Side-chain swaps in a nanobody against TusB

The starting design is a 118-residue nanobody modelled against the sulfurtransferase complex subunit TusB. All structures and binding effects described here are computed predictions rather than measurements.

Target sequence: MSILHTVNKSPFEKSSLDSCLSMAKEGSALLLIEDGIFAALKGTAKESQMKDASQKLKLYVLGPDLKARGMAEERVIEGVEVVDYAGFVDLAAAYDKVSAWV

Starting nanobody: QVQLVESGGGLVQPGGSLRLSCAASGFTISDYLMTWVRQAPGKGPEWIAVIKDDFSFYRTDSTKGRFTISRDNAKNTLYLQMTSLKPEDTALYYCAKVEKGKGSLAYRGPGTQVTVSS

In silico complex, binder last:
Amino acid sequence: MSILHTVNKSPFEKSSLDSCLSMAKEGSALLLIEDGIFAALKGTAKESQMKDASQKLKLYVLGPDLKARGMAEERVIEGVEVVDYAGFVDLAAAYDKVSAWV
Amino acid sequence: QVQLVESGGGLVQPGGSLRLSCAASGFTISDYLMTWVRQAPGKGPEWIAVIKDDFSFYRTDSTKGRFTISRDNAKNTLYLQMTSLKPEDTALYYCAKVEKGKGSLAYRGPGTQVTVSS
Repeated sequence: MSILHTVNKSPFEKSSLDSCLSMAKEGSALLLIEDGIFAALKGTAKESQMKDASQKLKLYVLGPDLKARGMAEERVIEGVEVVDYAGFVDLAAAYDKVSAWV
Repeated sequence: QVQLVESGGGLVQPGGSLRLSCAASGFTISDYLMTWVRQAPGKGPEWIAVIKDDFSFYRTDSTKGRFTISRDNAKNTLYLQMTSLKPEDTALYYCAKVEKGKGSLAYRGPGTQVTVSS
């Protein structure tokens, strides 16, 4: 069973990203949305954790949520793919389940 | 054969509420990502909300808190509860099923018109 995980809280406010990464199985995906996009940025305390996670999970970040928070796509960690709204819907449809971490 | 039939649209004053229904047949809605989409005259389609499993997501902050997507699996029916309606919410509203590997809006209903006007 393939799972698309979503995290919508900042890793600097909540531990939901840590919980998601500890539970997610190889071949799953993680999509960062809303305030979760801050986990996708270079130069943060989460950068090494995210680079390690990219080796077993497909990592995505929602581009409109980056733009809404004033973050350029160039700030995104290598190994994290930026997707638009159409890409988000395609991901949610492609996986067997969507599991939201709040 | 897949069928989606929307209902519950109509003319409503600003500040009003409507509940849209989407009756599905030929498939089980709980097995798929389901979405509400709207299209105003002269504009492209705009998806509003999606639901799959226990997950729901709303595209814009302007509809977040005013619109609620839900479903009744026993009736195989998708809903959109709309409150605090504004003239800019005037559009054709339709539901859609998204199949794995077929992309968004792989199948849709004919829609129900919502008109918000004094």

Numbering is sequential along each chain and follows no antibody scheme. The binder sits mainly on its CDR2, with F55 and F57 against a hydrophobic surface formed by target T6, I33, L62, F88 and V98. Binder K52 and D53 hydrogen-bond to the target backbone, and D53 also forms a salt bridge with target K97. Binder L33, W47, R59 and parts of CDR3 lie along the helical stretch from target Y85 to A94. Each round modifies the best design so far, called the parent.

1. K52E lowers the predicted affinity. In the parent, the lysine hydrogen-bonds to the backbone of target A92 and Y95 and rests against target V98. The variant cannot be placed reliably, but glutamate cannot donate hydrogen bonds to backbone carbonyls, which plausibly explains the loss.

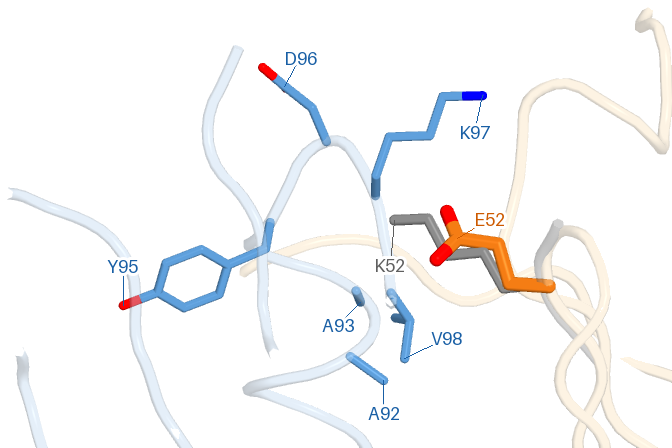
K52E is laid onto the parent's pose near target A92, Y95 and V98, with the old side chain gray, the new one orange and target residues blue. Each close-up shows one of several predicted models, with close polar atoms joined by dashes; the text goes by what most predictions agree on, which may be fewer bonds.

2. Carrying D53F, F55M and S104K, the binder is predicted to bind worse than the parent. The swaps remove the charge that pairs with target K97, replace the ring against target T6, F88 and V98, and put a lysine where serine meets target V89. The new pose is uncertain, and any of these changes could be responsible.

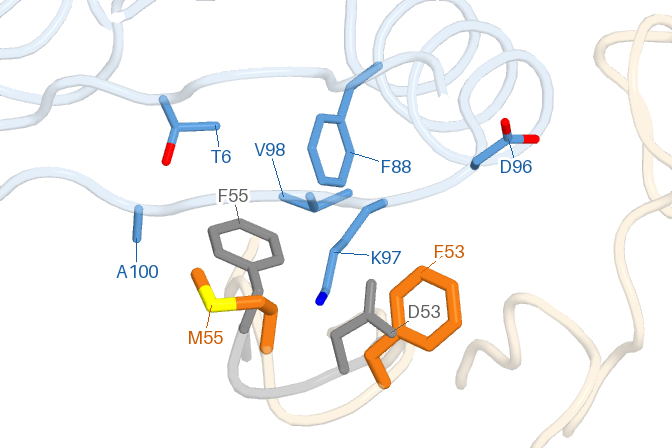
F55M and D53F are shown with target T6, F88, K97 and V98.

3. With V50A, K52S and G103I installed, the design is expected to be an inferior binder. In the parent, V50 has no persistent contact and G103 only grazes target D90. Serine is probably too short to reproduce the lysine's backbone hydrogen bonds, although no dependable pose supports this and the swaps are not separated.

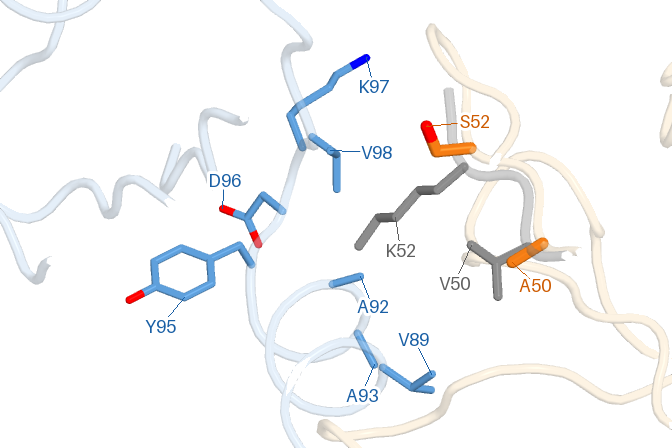
K52S and V50A are laid onto the parent's pose beside target V89, A92, Y95 and V98.

4. F57Y greatly raises the predicted affinity, and the variant becomes the parent. The ring keeps its contacts with target I33, L62 and F88, adds target D65 and Y85, and now hydrogen-bonds to D65. Tyrosine seems suited to a hydrophobic patch with an acidic rim, where its hydroxyl finds a partner. Elsewhere, binder L33 reaches target A93, and binder D54 meets target A100 and bonds to its backbone.

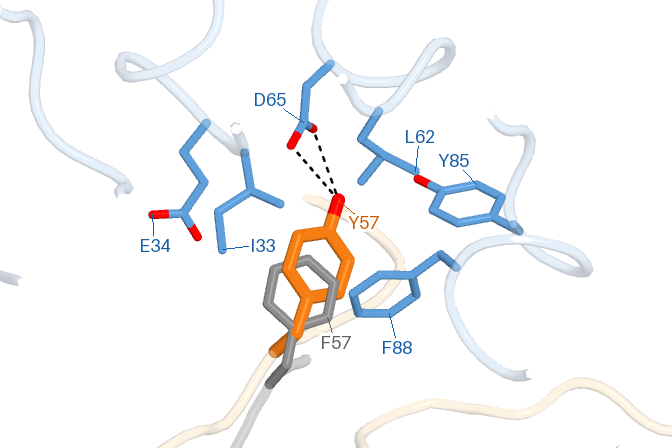
F57Y is shown among target I33, L62, D65, Y85 and F88.

5. Carrying R59W, the binder is modelled as binding worse than the parent. Tryptophan spreads across target Y85, F88 and V89, but this position's backbone hydrogen bond to Y85 disappears. Binder V50, K52 and D53 also lose packing against target F88, V98 and K97, respectively. These losses apparently outweigh the gains, which include a hydrogen bond from binder Y57 to target E34.

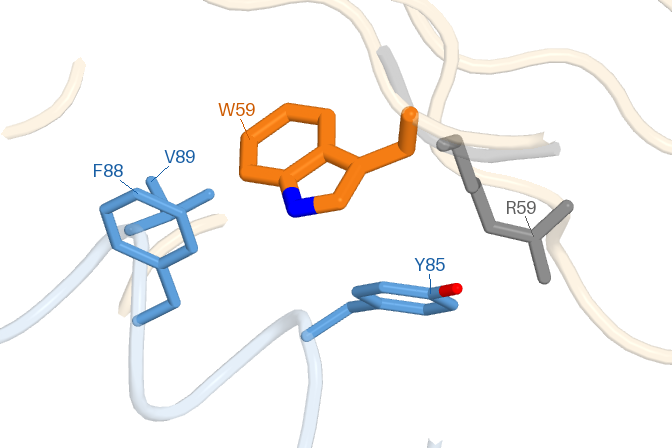
R59W is shown against target Y85, F88 and V89.

6. With F55L, R59W and G101K installed, the design is predicted to be a far superior binder, and all three swaps pass into the new parent. Binder L55 keeps target F88 and V98 but gives up T6, binder W59 again covers target Y85, F88 and V89, and K101 makes no lasting contact. Binder D53 gains packing against target V98, and the backbone of binder G103 bonds to target D90, while binder W47 and K100 lose target Y85 and A94, respectively. Since R59W alone is unfavorable, the gain presumably needs at least one of its companions. A smaller residue at 55 might help the tryptophan settle, but no variant isolates that effect.

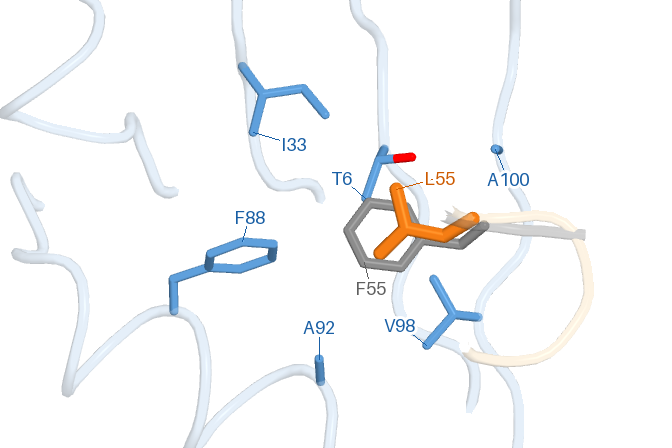
F55L is shown with target T6, F88 and V98.

7. L33N sharply lowers the computed affinity. The parent's leucine, in CDR1, lies against target V89, A92 and A93. Their side chains offer an amide no hydrogen-bonding partner, so asparagine is probably a poor match, though the variant's placement is unresolved.

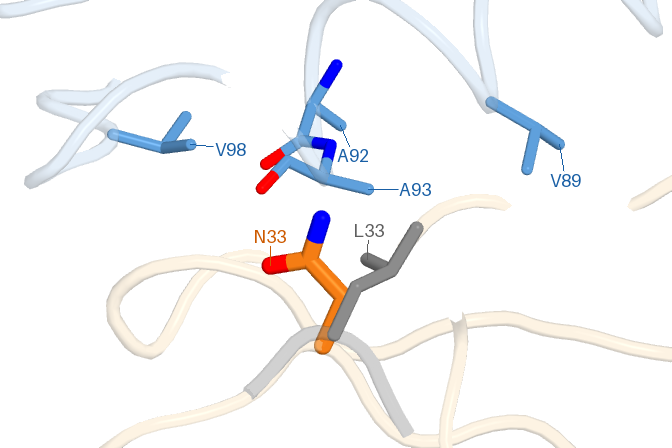
L33N is laid onto the parent's pose next to target V89, A92 and A93.

8. Carrying V98L in CDR3, the binder is expected to bind worse than the parent. Valine contacts target A93, whereas leucine contacts target V89, and the backbone hydrogen bond from binder G103 to target D90 is lost. The longer side chain may shift the loop along the helix.

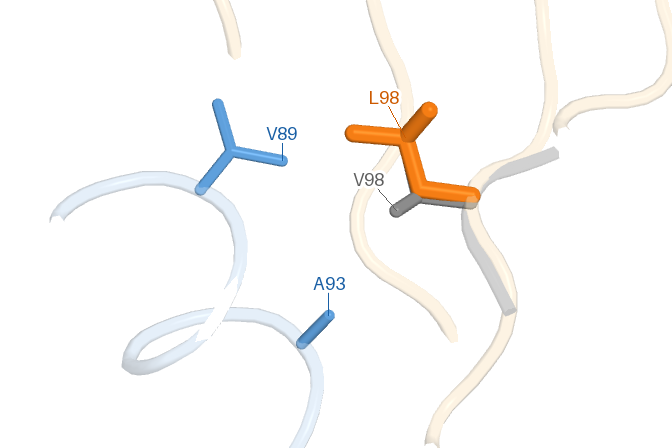
The binder's V98L swap is shown beside target V89 and A93.

9. With D54I, W59Y and E99D installed, the design is modelled as a far inferior binder. In the parent, D54 touches target A100, W59 spans target Y85, F88 and V89, and E99 only brushes target A93. A smaller ring may cover the helix less well, but without a trustworthy pose the contacts cannot assign the loss.

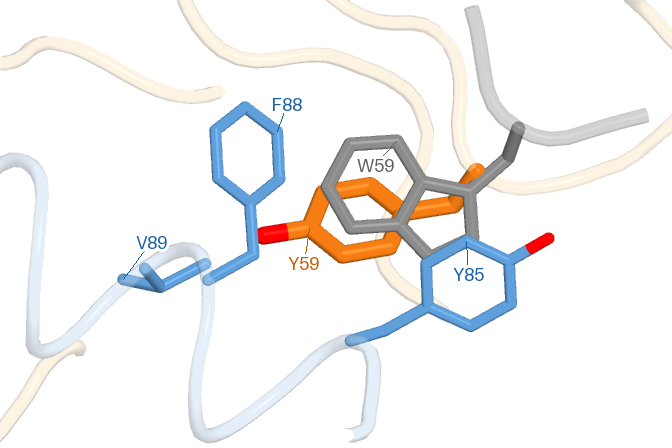
W59Y is shown with target Y85, F88 and V89.

10. Together, D54G, L55F and G103A greatly lower the predicted affinity. The restored phenylalanine meets target F88 and V98, as leucine does. Glycine at 54 gives up target A100, however, and alanine at 103 retains only a glancing contact with target D90 in place of the backbone hydrogen bond. Binder L33, V50 and K52 also lose contacts with target V89, F88 and A93, respectively. Despite some gains elsewhere, this suggests a looser fit along the helix.

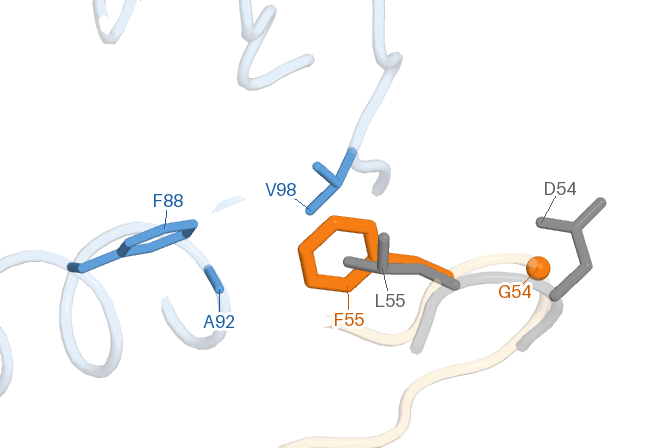
L55F and D54G are shown near target F88, A92 and V98, with the parent laid onto the new pose.

11. Carrying D54G, L55G and Y57N, the binder is predicted to bind far worse than the parent. The glycines remove side chains that meet target A100, F88 and V98, and asparagine removes the ring lying against target I33, L62, Y85 and F88. No reliable pose emerges, but lost hydrophobic bulk and a more flexible CDR2 are both plausible causes.

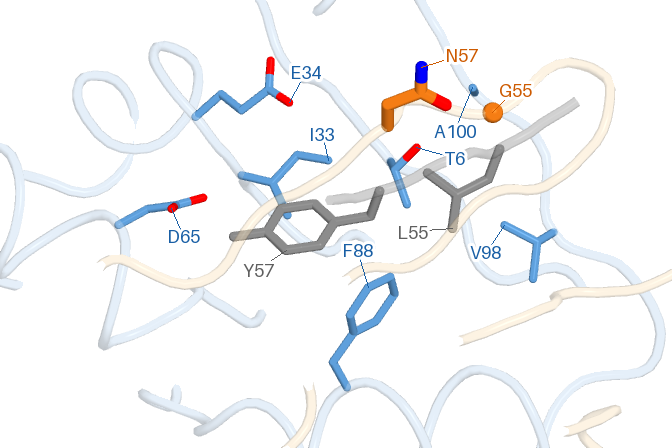
Y57N and L55G are shown with target I33, D65, F88 and V98.

12. With D53Y installed, the design is expected to be a much weaker binder. Tyrosine still lies against target K97, but the salt bridge is gone, as are the packing and backbone hydrogen bond with target V98. This single swap suggests that the site rewards a small, charged hydrogen-bond acceptor more than added surface.

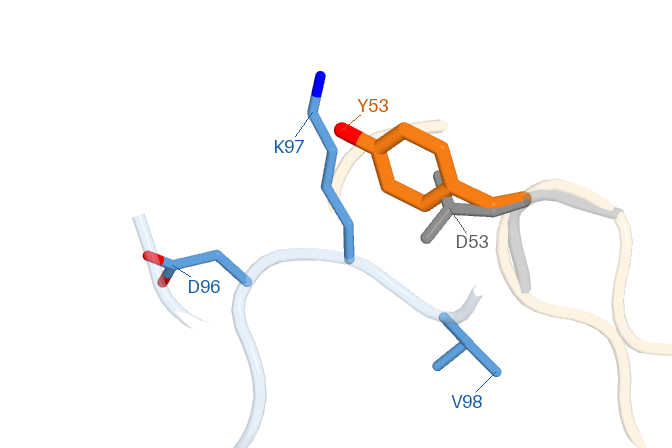
D53Y is shown beside target D96, K97 and V98.

13. Combining I29L, D54G and Y57L sharply lowers the modelled affinity. Binder position 29 has no regular contact in either form, and G54 only skims target V98 and A100. Leucine at 57 retains target L62, Y85 and F88 but loses I33 and the hydrogen bond to D65, while binder K52 loses its bond to target A93. Hydrophobicity alone may be insufficient at 57, although the other swaps could contribute.

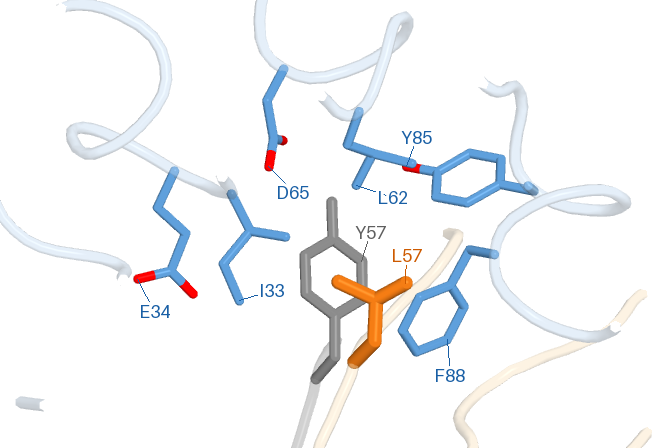
Y57L is shown among target I33, L62, D65, Y85 and F88.

14. Carrying L33F, K52F and Y57R, the binder is computed to bind far worse than the parent. The swaps enlarge the residue facing target V89, A92 and A93, remove the donor to the backbone of target A92, A93 and Y95, and put a charge where tyrosine meets target I33 and L62. Each could be costly, and the variant's binding geometry remains uncertain.

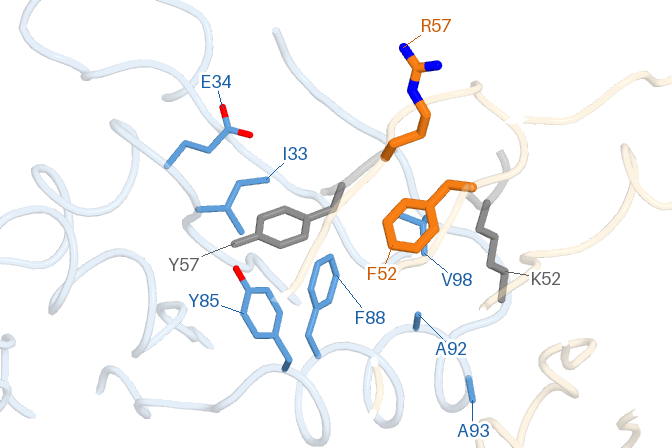
K52F and Y57R are shown with target I33, Y85, F88, A92, A93 and V98.

15. With D53G, Y57N and G103I installed, the design is predicted to be a far poorer binder. In the parent, these positions supply the salt bridge to target K97, the ring that bonds to target D65, and the backbone bond to target D90. The model finds no convincing placement, so disruption of these contacts is only a likely explanation.

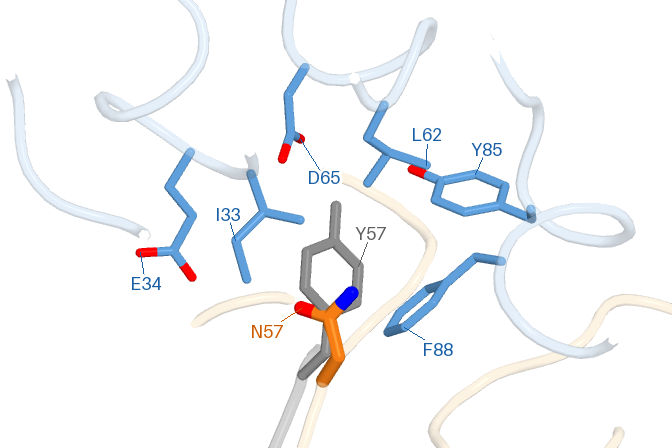
Y57N is shown with target I33, L62, D65, Y85 and F88.

16. K52R, Y57R and K102D together greatly lower the predicted affinity. Binder R52 keeps the lysine's backbone bonds and adds one to target D96. Binder R57 forms a salt bridge with target D65 and a hydrogen bond to target Y85, but leaves target I33 and L62. Binder position 102 still grazes target D90, now with a like charge, and binder D53 loses packing against target K97. The new polar contacts apparently fail to repay the lost packing and possible repulsion.

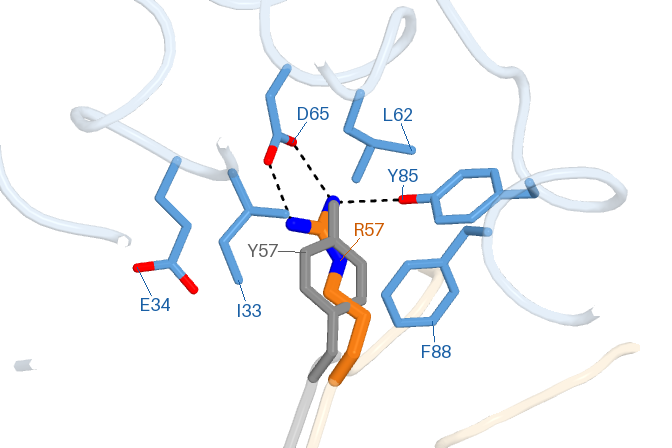
Y57R is shown among target I33, L62, D65, Y85 and F88.

The best design overall is the parent established in round 6. It carries F55L, F57Y, R59W and G101K, has a confidently modelled interface, and is predicted to bind far better than the starting nanobody.

Final nanobody: QVQLVESGGGLVQPGGSLRLSCAASGFTISDYLMTWVRQAPGKGPEWIAVIKDDLSYYWTDSTKGRFTISRDNAKNTLYLQMTSLKPEDTALYYCAKVEKKKGSLAYRGPGTQVTVSS

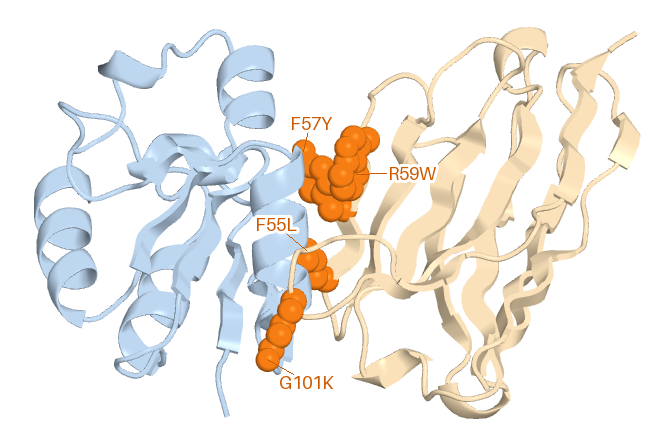
The final complex is shown with the target pale blue, the binder pale orange and the side chains that differ from the start as orange spheres.

Against TusB, the predictions favor an interface carried by CDR2 that combines hydrophobic packing with well-placed polar groups. The clearest preference is for tyrosine at binder position 57, which covers target I33, L62, Y85 and F88 while bonding to D65. Single swaps also support lysine at 52 as a donor to the target backbone, aspartate at 53 opposite target K97, and the aliphatic binder residues L33 and V98 against the helix. Binder L55 and W59 are favored as part of a set with K101, since the tryptophan alone lowers predicted affinity. Keeping binder D54 and G103 appears prudent, although that evidence comes only from combined swaps.

The predictions disfavor reversing the charge at binder position 52, an aromatic residue at 53, a polar amide at 33 and a longer side chain at 98. Every combination that removes the ring at 57 also fares far worse, even when it gains a salt bridge in exchange.